Substitutions in an antibody Fv against a Nocardioides YdhG-like protein

The starting design is an antibody Fv modeled against the strands and loops of a YdhG-like domain-containing protein from Nocardioides. It meets the target through CDR-H2 and CDR-H3 of the heavy chain (HC) and CDR-L1 of the light chain (LC). All structures and binding effects are computed estimates that have not been tested experimentally.

Target sequence: MPKFDSIDDYLASLPDDQRAVVEQIERRVLAVAPDATRVIRYDMPTWQVDGSSLVHAAAWKKHVSLYPVPAAGDADLDRDLAPYAGAKGTLKFSYAEVDYDLIERAVRRLARTRT

Starting design: VH: EVQLVESGGGLVQPGGSLRLSCAASGFTFSDYAMNWVRQAPGKGLEWVGEIDDEDYDGTTHYAESVKGRFTISRDDSKNSLYLQMNSLKTEDTAVYYCARSLYAKDYRPLFLLGFDPWGQGTTVTVSS VL: DIVMTQTPLSLSVTPGQPASISCKSSQSLVDEYGFTGLNWVLQKPGQSPQRLIYEVSNRASGVPDRFSGSGSGTDFTLKISRVEAEDVGVYYCMQSLEGTTFGQGTKLEIK

In silico complex, binder last:
Amino acid sequence: MPKFDSIDDYLASLPDDQRAVVEQIERRVLAVAPDATRVIRYDMPTWQVDGSSLVHAAAWKKHVSLYPVPAAGDADLDRDLAPYAGAKGTLKFSYAEVDYDLIERAVRRLARTRT
Amino acid sequence: EVQLVESGGGLVQPGGSLRLSCAASGFTFSDYAMNWVRQAPGKGLEWVGEIDDEDYDGTTHYAESVKGRFTISRDDSKNSLYLQMNSLKTEDTAVYYCARSLYAKDYRPLFLLGFDPWGQGTTVTVSS
Amino acid sequence: DIVMTQTPLSLSVTPGQPASISCKSSQSLVDEYGFTGLNWVLQKPGQSPQRLIYEVSNRASGVPDRFSGSGSGTDFTLKISRVEAEDVGVYYCMQSLEGTTFGQGTKLEIK
Repeated sequence: MPKFDSIDDYLASLPDDQRAVVEQIERRVLAVAPDATRVIRYDMPTWQVDGSSLVHAAAWKKHVSLYPVPAAGDADLDRDLAPYAGAKGTLKFSYAEVDYDLIERAVRRLARTRT
Repeated sequence: EVQLVESGGGLVQPGGSLRLSCAASGFTFSDYAMNWVRQAPGKGLEWVGEIDDEDYDGTTHYAESVKGRFTISRDDSKNSLYLQMNSLKTEDTAVYYCARSLYAKDYRPLFLLGFDPWGQGTTVTVSS
Repeated sequence: DIVMTQTPLSLSVTPGQPASISCKSSQSLVDEYGFTGLNWVLQKPGQSPQRLIYEVSNRASGVPDRFSGSGSGTDFTLKISRVEAEDVGVYYCMQSLEGTTFGQGTKLEIK
């Protein structure tokens, strides 16, 4: 399988409904980090701030995933994310369950807890 | 007991095809990425390719030396991994091992901690 | 592609003496989260490969504590503090940062 050269190439490879989901996620990431650079890491869309990765996202057949899960310590966010936290440090949303407001909250937590 | 058993090796002429199988037992096969690794006679180990688990839609990756000729597949209902080898060359002569990927359990996307277990291997000889 | 270079390619050791194997990568094996994708594999004579060391220094289950791994970035070392007859075989380093690549192997023999 060829690697994607850019987020735009990745998006072009997706079915229309999956592409729309990843595009909405990008809008929420850029709302948090408007200066993020758009790159591919681990064969998935990645948004970087100051040369390091803020968040990765990918569309799969049955779900969309975000990586990594934000650090614990915000009780309301931790509770709201718990149904979507996967075994490998990922947030997984079925396409029927994608919550873009919750995703934006997760991305803000990632941005605040960056080292 | 976690086990991997390869089969399907044999003698084939250059340009021919062969399909290898790997039967898994003792673990939840669908949770793991799986690999093929080969070893030419008297040579070192060479990674052939991998197939991801269900969370990654069974996405495949291949070494450059086999791209376009080899296809990895899996059947999670049969706990089986496959390697379809087409357009075989004499340099494909090797013992072929299947191996299970182990990944970090924290919130990293994909960080491979090596292969365990490995199968016993099946021998493919490509010769006129 | 990341090239993995092992030295020496062959090593002959008196039982009870230490052994050391070097592995160098053509680029850093540290990912952006601080994990280092370097592992060691042992293939004993007539056997399948087996996992020996993962992420630089962690021994796989059942591996004796006379085996140790160390290193950082591009330079890694496997050490055996006291070689025993059962340690004969070929030792491979393996990078897992971008795909998977093995070193050439180091054959350990008893003299």

Binder residues are marked HC or LC and numbered sequentially along each chain, without an antibody numbering scheme. In CDR-H2, HC D53 and HC D55 form salt bridges with target K88 and K92, respectively. HC Y56 rests against target W60, and HC D57 lies against target W60 and K61, hydrogen bonding to the K61 backbone. In CDR-H3, HC Y107 meets target P68, and HC P109 meets target Y42 and Y67. In CDR-L1, LC E32 forms a salt bridge with target R41 and a hydrogen bond with target S53, while LC Y33 hydrogen bonds to target H56.

Each mutant is made from and compared with the baseline, the best design so far, which is initially the starting design.

1. HC D55→F + HC Y56→W replaces the acid paired with target K92 and enlarges the ring against target W60. For this mutant, predicted binding deteriorates sharply. The model cannot place it reliably, so its contacts are unknown. A lost salt bridge or crowding in CDR-H2 could be responsible, but the effects of the substitutions cannot be separated.

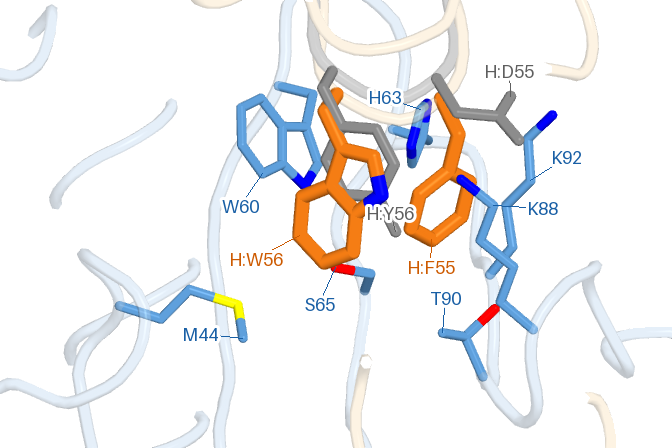
HC D55→F + HC Y56→W near target W60, H63, K88 and K92, with old side chains in gray, new ones in orange and target residues in blue. Dashes in these pictures mark polar contacts in a single prediction; the text counts only contacts that most of the models share.

2. HC D57→Q puts a longer, neutral amide in place of the aspartate that touches target W60 and bonds to the target K61 backbone. Per the model, this probably impairs recognition severely. No dependable binding geometry emerges. Glutamine can still form hydrogen bonds, so the loss suggests that the site needs the negative charge, the short reach, or both.

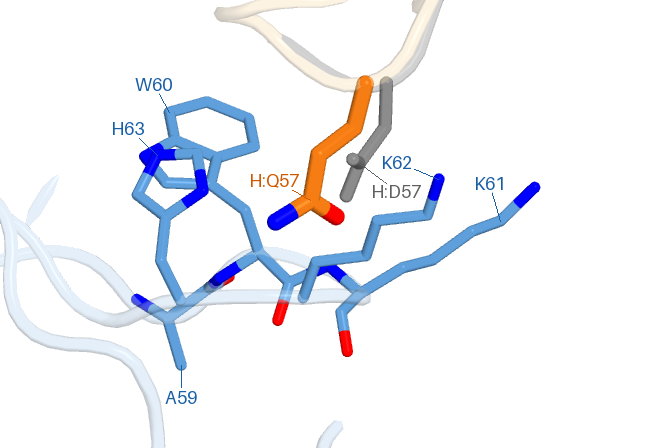
HC D57→Q, overlaid on the baseline pose, beside target W60, K61 and K62.

3. HC Y56→I + HC K105→F removes the ring against target W60 and changes a CDR-H3 lysine that only grazes target A87 and K88. The computed call is that binding is down. The placement of the mutant is uncertain. Branched isoleucine may fit the tryptophan poorly, although the new phenylalanine could equally be the cause.

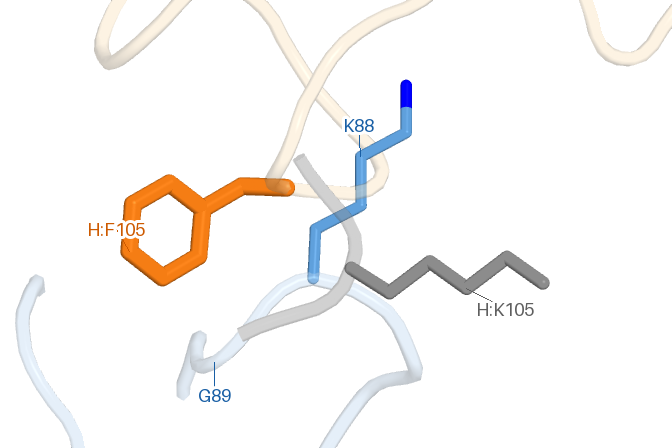
HC K105→F, overlaid on the baseline pose, near target K88 and G89.

4. LC E32→W exchanges the partner of target R41 and S53 for a bulky aromatic residue. With this substitution, the Fv is expected to be a looser partner. Its position on the target is unresolved, but tryptophan cannot form a salt bridge with arginine, which plausibly explains the loss.

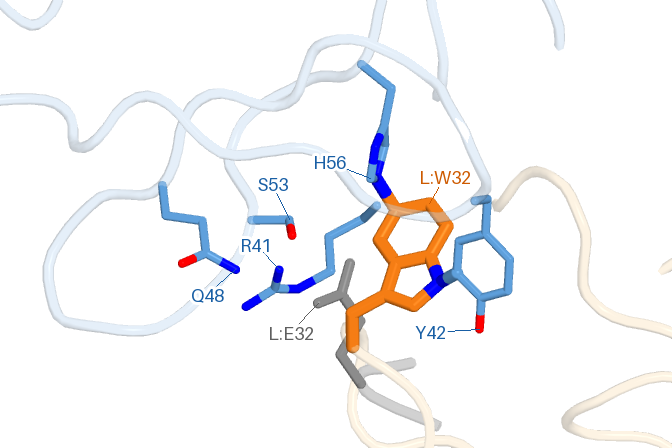
LC E32→W among target R41, Y42, S53 and H56.

5. HC K105→D + LC E32→D reverses a charge at the edge of target A87 and K88 and shortens the acid paired with target R41. Modeled binding probably persists unchanged, and the baseline stays. LC D32 retains the salt bridge and the hydrogen bond to target S53, against which it now also packs, while HC D105 remains peripheral. Elsewhere, HC L110 reaches target Y42 and LC Y33 reaches target P68. A carboxylate of either length appears able to serve the arginine.

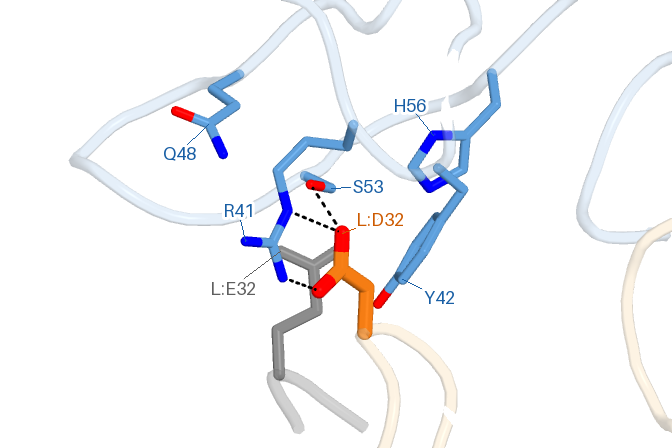
LC E32→D with target R41, Y42 and S53.

6. LC D31→N neutralizes a CDR-L1 residue in marginal contact with target Y42. Per the model, recognition is probably left intact, and the substitution is not carried forward. The asparagine is just as peripheral, which suggests that this charge matters little. Target Y42 gains packing from HC L110 and a hydrogen bond from LC E32, without evident benefit.

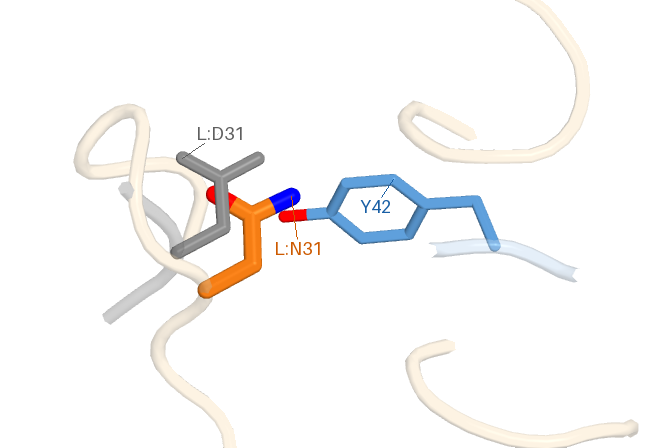
LC D31→N beside target Y42.

7. HC D57→L + LC E32→Y replaces both the acid at target W60 and K61 and the acid at target R41 and S53. The prediction is that binding is steeply down. The model finds no convincing arrangement of the complex. Losing carboxylates at both sites is a likely reason, in line with mutants 2 and 4, though the share of each is unknown.

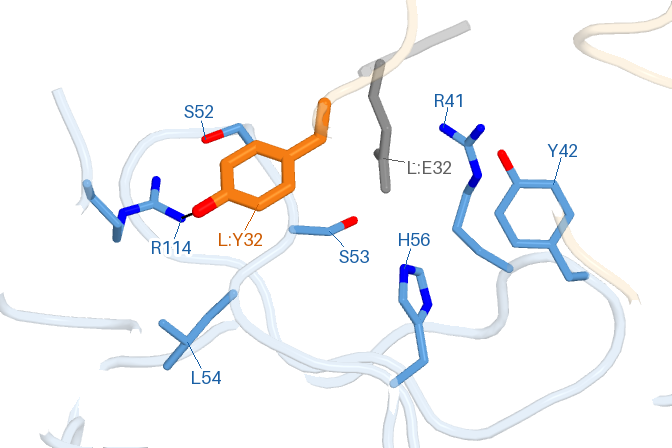
LC E32→Y near target R41, Y42, S53 and H56.

8. HC Y56→F + HC Y107→D removes the hydroxyl from the ring against target W60 and replaces the ring against target P68. The target is predicted to find this Fv an essentially unchanged partner, so the baseline stands. HC F56 still rests on the tryptophan, whereas HC D107 makes no lasting contact. HC L110 now meets target Y42 and Y67, and HC D55 packs against target K92. The HC Y107 ring seems dispensable, perhaps because other contacts compensate.

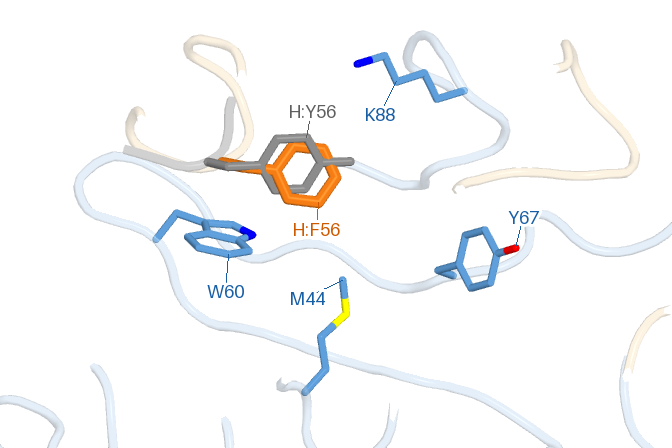
HC Y56→F with target M44, W60, Y67 and K88.

9. HC D57→E + HC Y107→Q lengthens the acid at target W60 and K61 and substitutes an amide for the ring at target P68. For this mutant, computed binding probably deteriorates. HC E57 preserves the contacts of the aspartate and HC Q107 touches target A71, but the Fv shifts. New interactions include a salt bridge from HC D52 to target K88 and a hydrogen bond from HC Y56 to target Y67, while HC P109 leaves that tyrosine. The longer acid may displace the Fv, although the glutamine could also contribute.

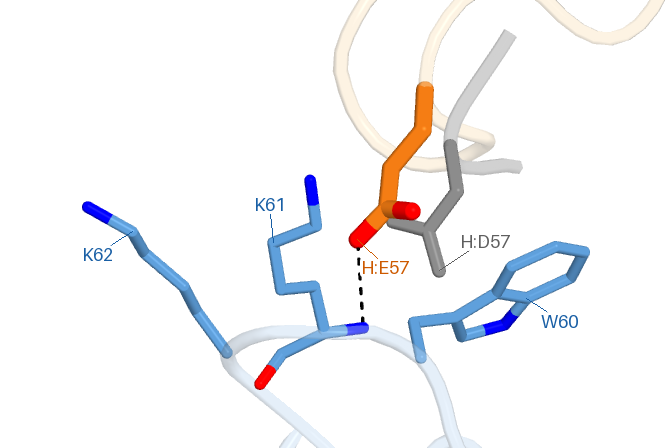
HC D57→E beside target W60, K61 and K62.

10. LC E32→S places a small hydroxyl side chain where glutamate engages target R41 and S53. Per the model, this probably impairs recognition. No reliable pose is obtained. Since both serine and tryptophan are unfavorable, the missing carboxylate is a likelier explanation than bulk alone.

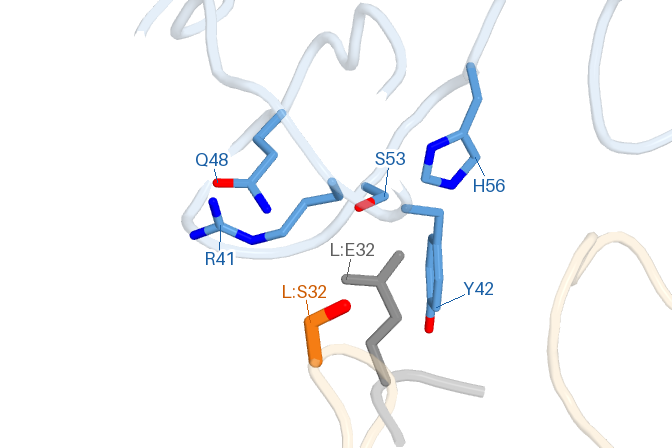
LC E32→S among target R41, Y42 and S53.

11. HC Y107→G + HC L110→F removes the side chain against target P68 and makes an aromatic residue of a CDR-H3 leucine that has no consistent contact in the baseline. The computed call is that binding is up, and this mutant becomes the baseline. HC F110 settles against target Y42, HC G107 has no stable contact, and HC D55 gains a salt bridge to target K88. Aromatic packing may help, as may the backbone freedom of glycine, but neither is tested alone.

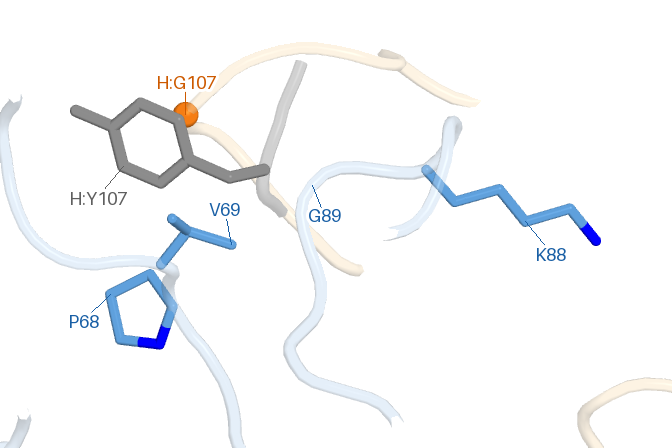
HC Y107→G near target P68, V69, K88 and G89.

12. HC K105→V + HC F110→L changes the lysine skirting target A87, K88 and G89 and returns the residue against target Y42 to leucine. The resulting Fv is predicted to be a looser partner. HC L110 still touches the tyrosine, and HC V105 stays at the margin. A flat ring may suit target Y42 better than leucine does, consistent with mutant 11, although a cost from the valine cannot be excluded.

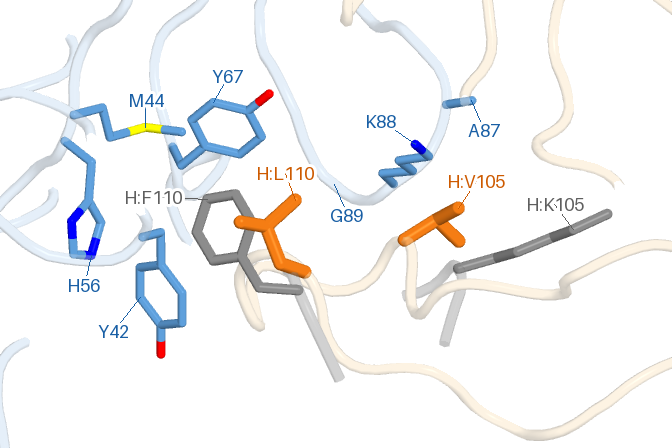
HC K105→V + HC F110→L with target Y42, M44, Y67, K88 and G89.

13. HC Y56→E replaces the ring against target W60 with a flexible acid. Predicted binding improves, and the substitution joins the baseline. HC E56 still lies against the tryptophan, hydrogen bonds to target Y67 and forms a salt bridge with target K88, which HC D55 releases. Glutamate probably suits this mixed surface because its methylene groups can pack while its carboxylate reaches polar partners.

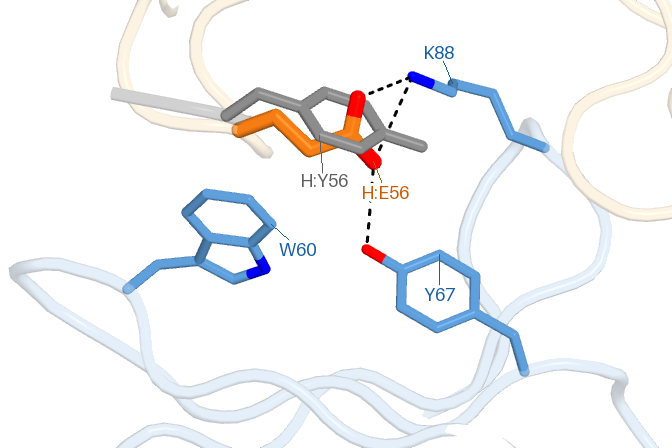
HC Y56→E among target W60, Y67 and K88.

14. LC E32→N substitutes a shorter amide for the glutamate, which in this baseline pairs with target R41 and hydrogen bonds to target Y42 and S53, including the S53 backbone. Per the model, recognition is probably impaired. LC N32 loses these interactions and only brushes target G51, while LC Y33 comes against target S53. The similarly sized aspartate is tolerated in mutant 5, so charge again appears decisive.

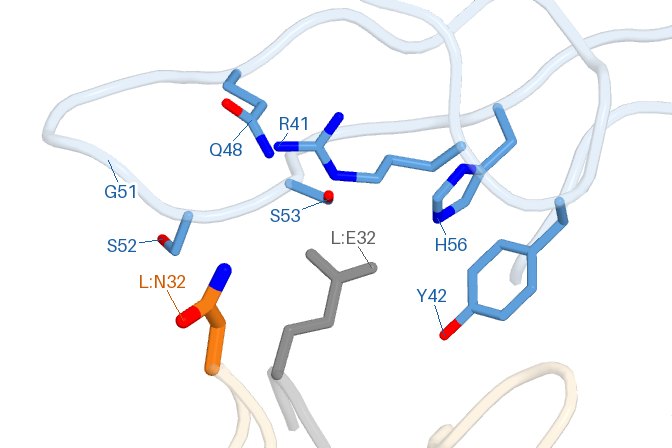
LC E32→N near target R41, Y42, G51 and S53.

15. HC D57→M introduces a long, nonpolar side chain where aspartate meets target W60 and the target K61 backbone. The modeled call is that binding is far down. The mutant cannot be positioned with confidence. Together with the glutamine and leucine results, this suggests that neither a neutral polar group nor hydrophobic packing can replace the short acid.

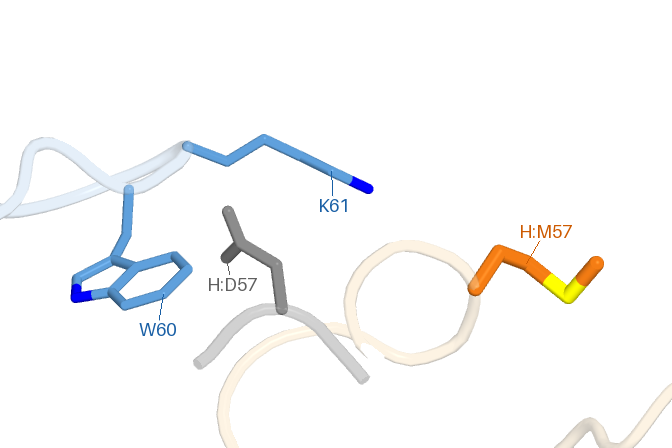
HC D57→M, overlaid on the baseline pose, beside target W60 and K61.

16. HC L102→V + HC F111→A shrinks two hydrophobic CDR-H3 residues, neither in sustained contact with the target. With this pair, the Fv is expected to be a tighter partner, and both substitutions are kept. The new residues also lack steady contacts, while LC E32 gains packing against target S53 and loses its hydrogen bond to target Y42. These contacts do not explain the gain, which may reflect an indirect effect on loop shape.

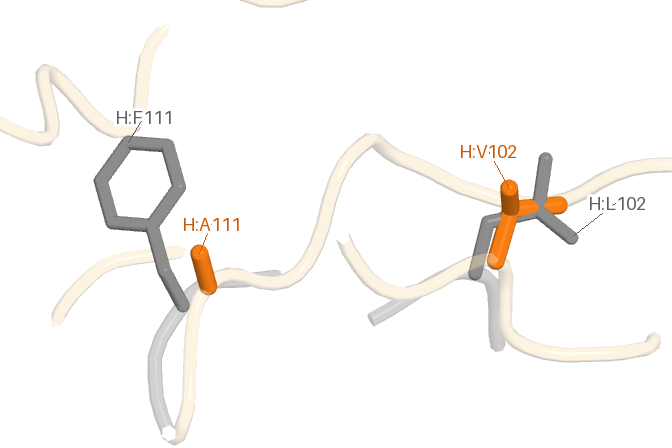
HC L102→V + HC F111→A, with no target residue close enough to be drawn.

The best design overall is mutant 16, which carries HC Y56→E + HC L102→V + HC Y107→G + HC L110→F + HC F111→A. It is predicted to bind far better than the starting design, and its interface is modeled with moderate confidence.

Final design: VH: EVQLVESGGGLVQPGGSLRLSCAASGFTFSDYAMNWVRQAPGKGLEWVGEIDDEDEDGTTHYAESVKGRFTISRDDSKNSLYLQMNSLKTEDTAVYYCARSVYAKDGRPFALLGFDPWGQGTTVTVSS VL: DIVMTQTPLSLSVTPGQPASISCKSSQSLVDEYGFTGLNWVLQKPGQSPQRLIYEVSNRASGVPDRFSGSGSGTDFTLKISRVEAEDVGVYYCMQSLEGTTFGQGTKLEIK

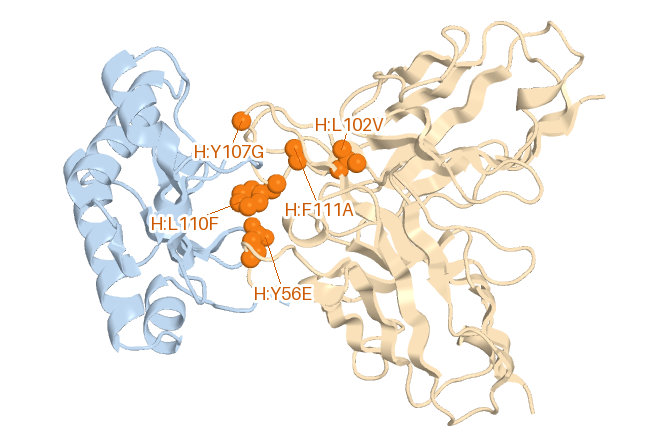
The final complex, with the target in pale blue, the binder in pale orange and side chains that differ from the start as orange spheres.

The predictions favor a binder that presents acids to the basic residues of this target. In CDR-H2, HC D53 and HC D55 pair with target K88 and K92, although neither is tested alone, and aspartate is the preferred residue at HC 57, against target W60 and K61. Glutamate is favored at HC 56, where it contacts target W60 and Y67; its salt bridge to target K88 is not evident in the final model. At LC 32, either glutamate or aspartate appears to satisfy target R41 and S53.

The predictions also favor rings against the target's aromatic and nonpolar surface. In the final model, HC F110 lies against target Y42, M44 and Y67, and HC P109 against target Y67 and P68. LC Y33 engages target H56 and P68, and HC Y103 packs along target K88. Of these, only HC 110 is varied. Smaller side chains at HC 102, HC 107 and HC 111 are favored in the combinations tested. The changes to avoid are neutral residues at LC 32, uncharged or longer residues at HC 57, and bulky aromatics introduced together at HC 55 and HC 56.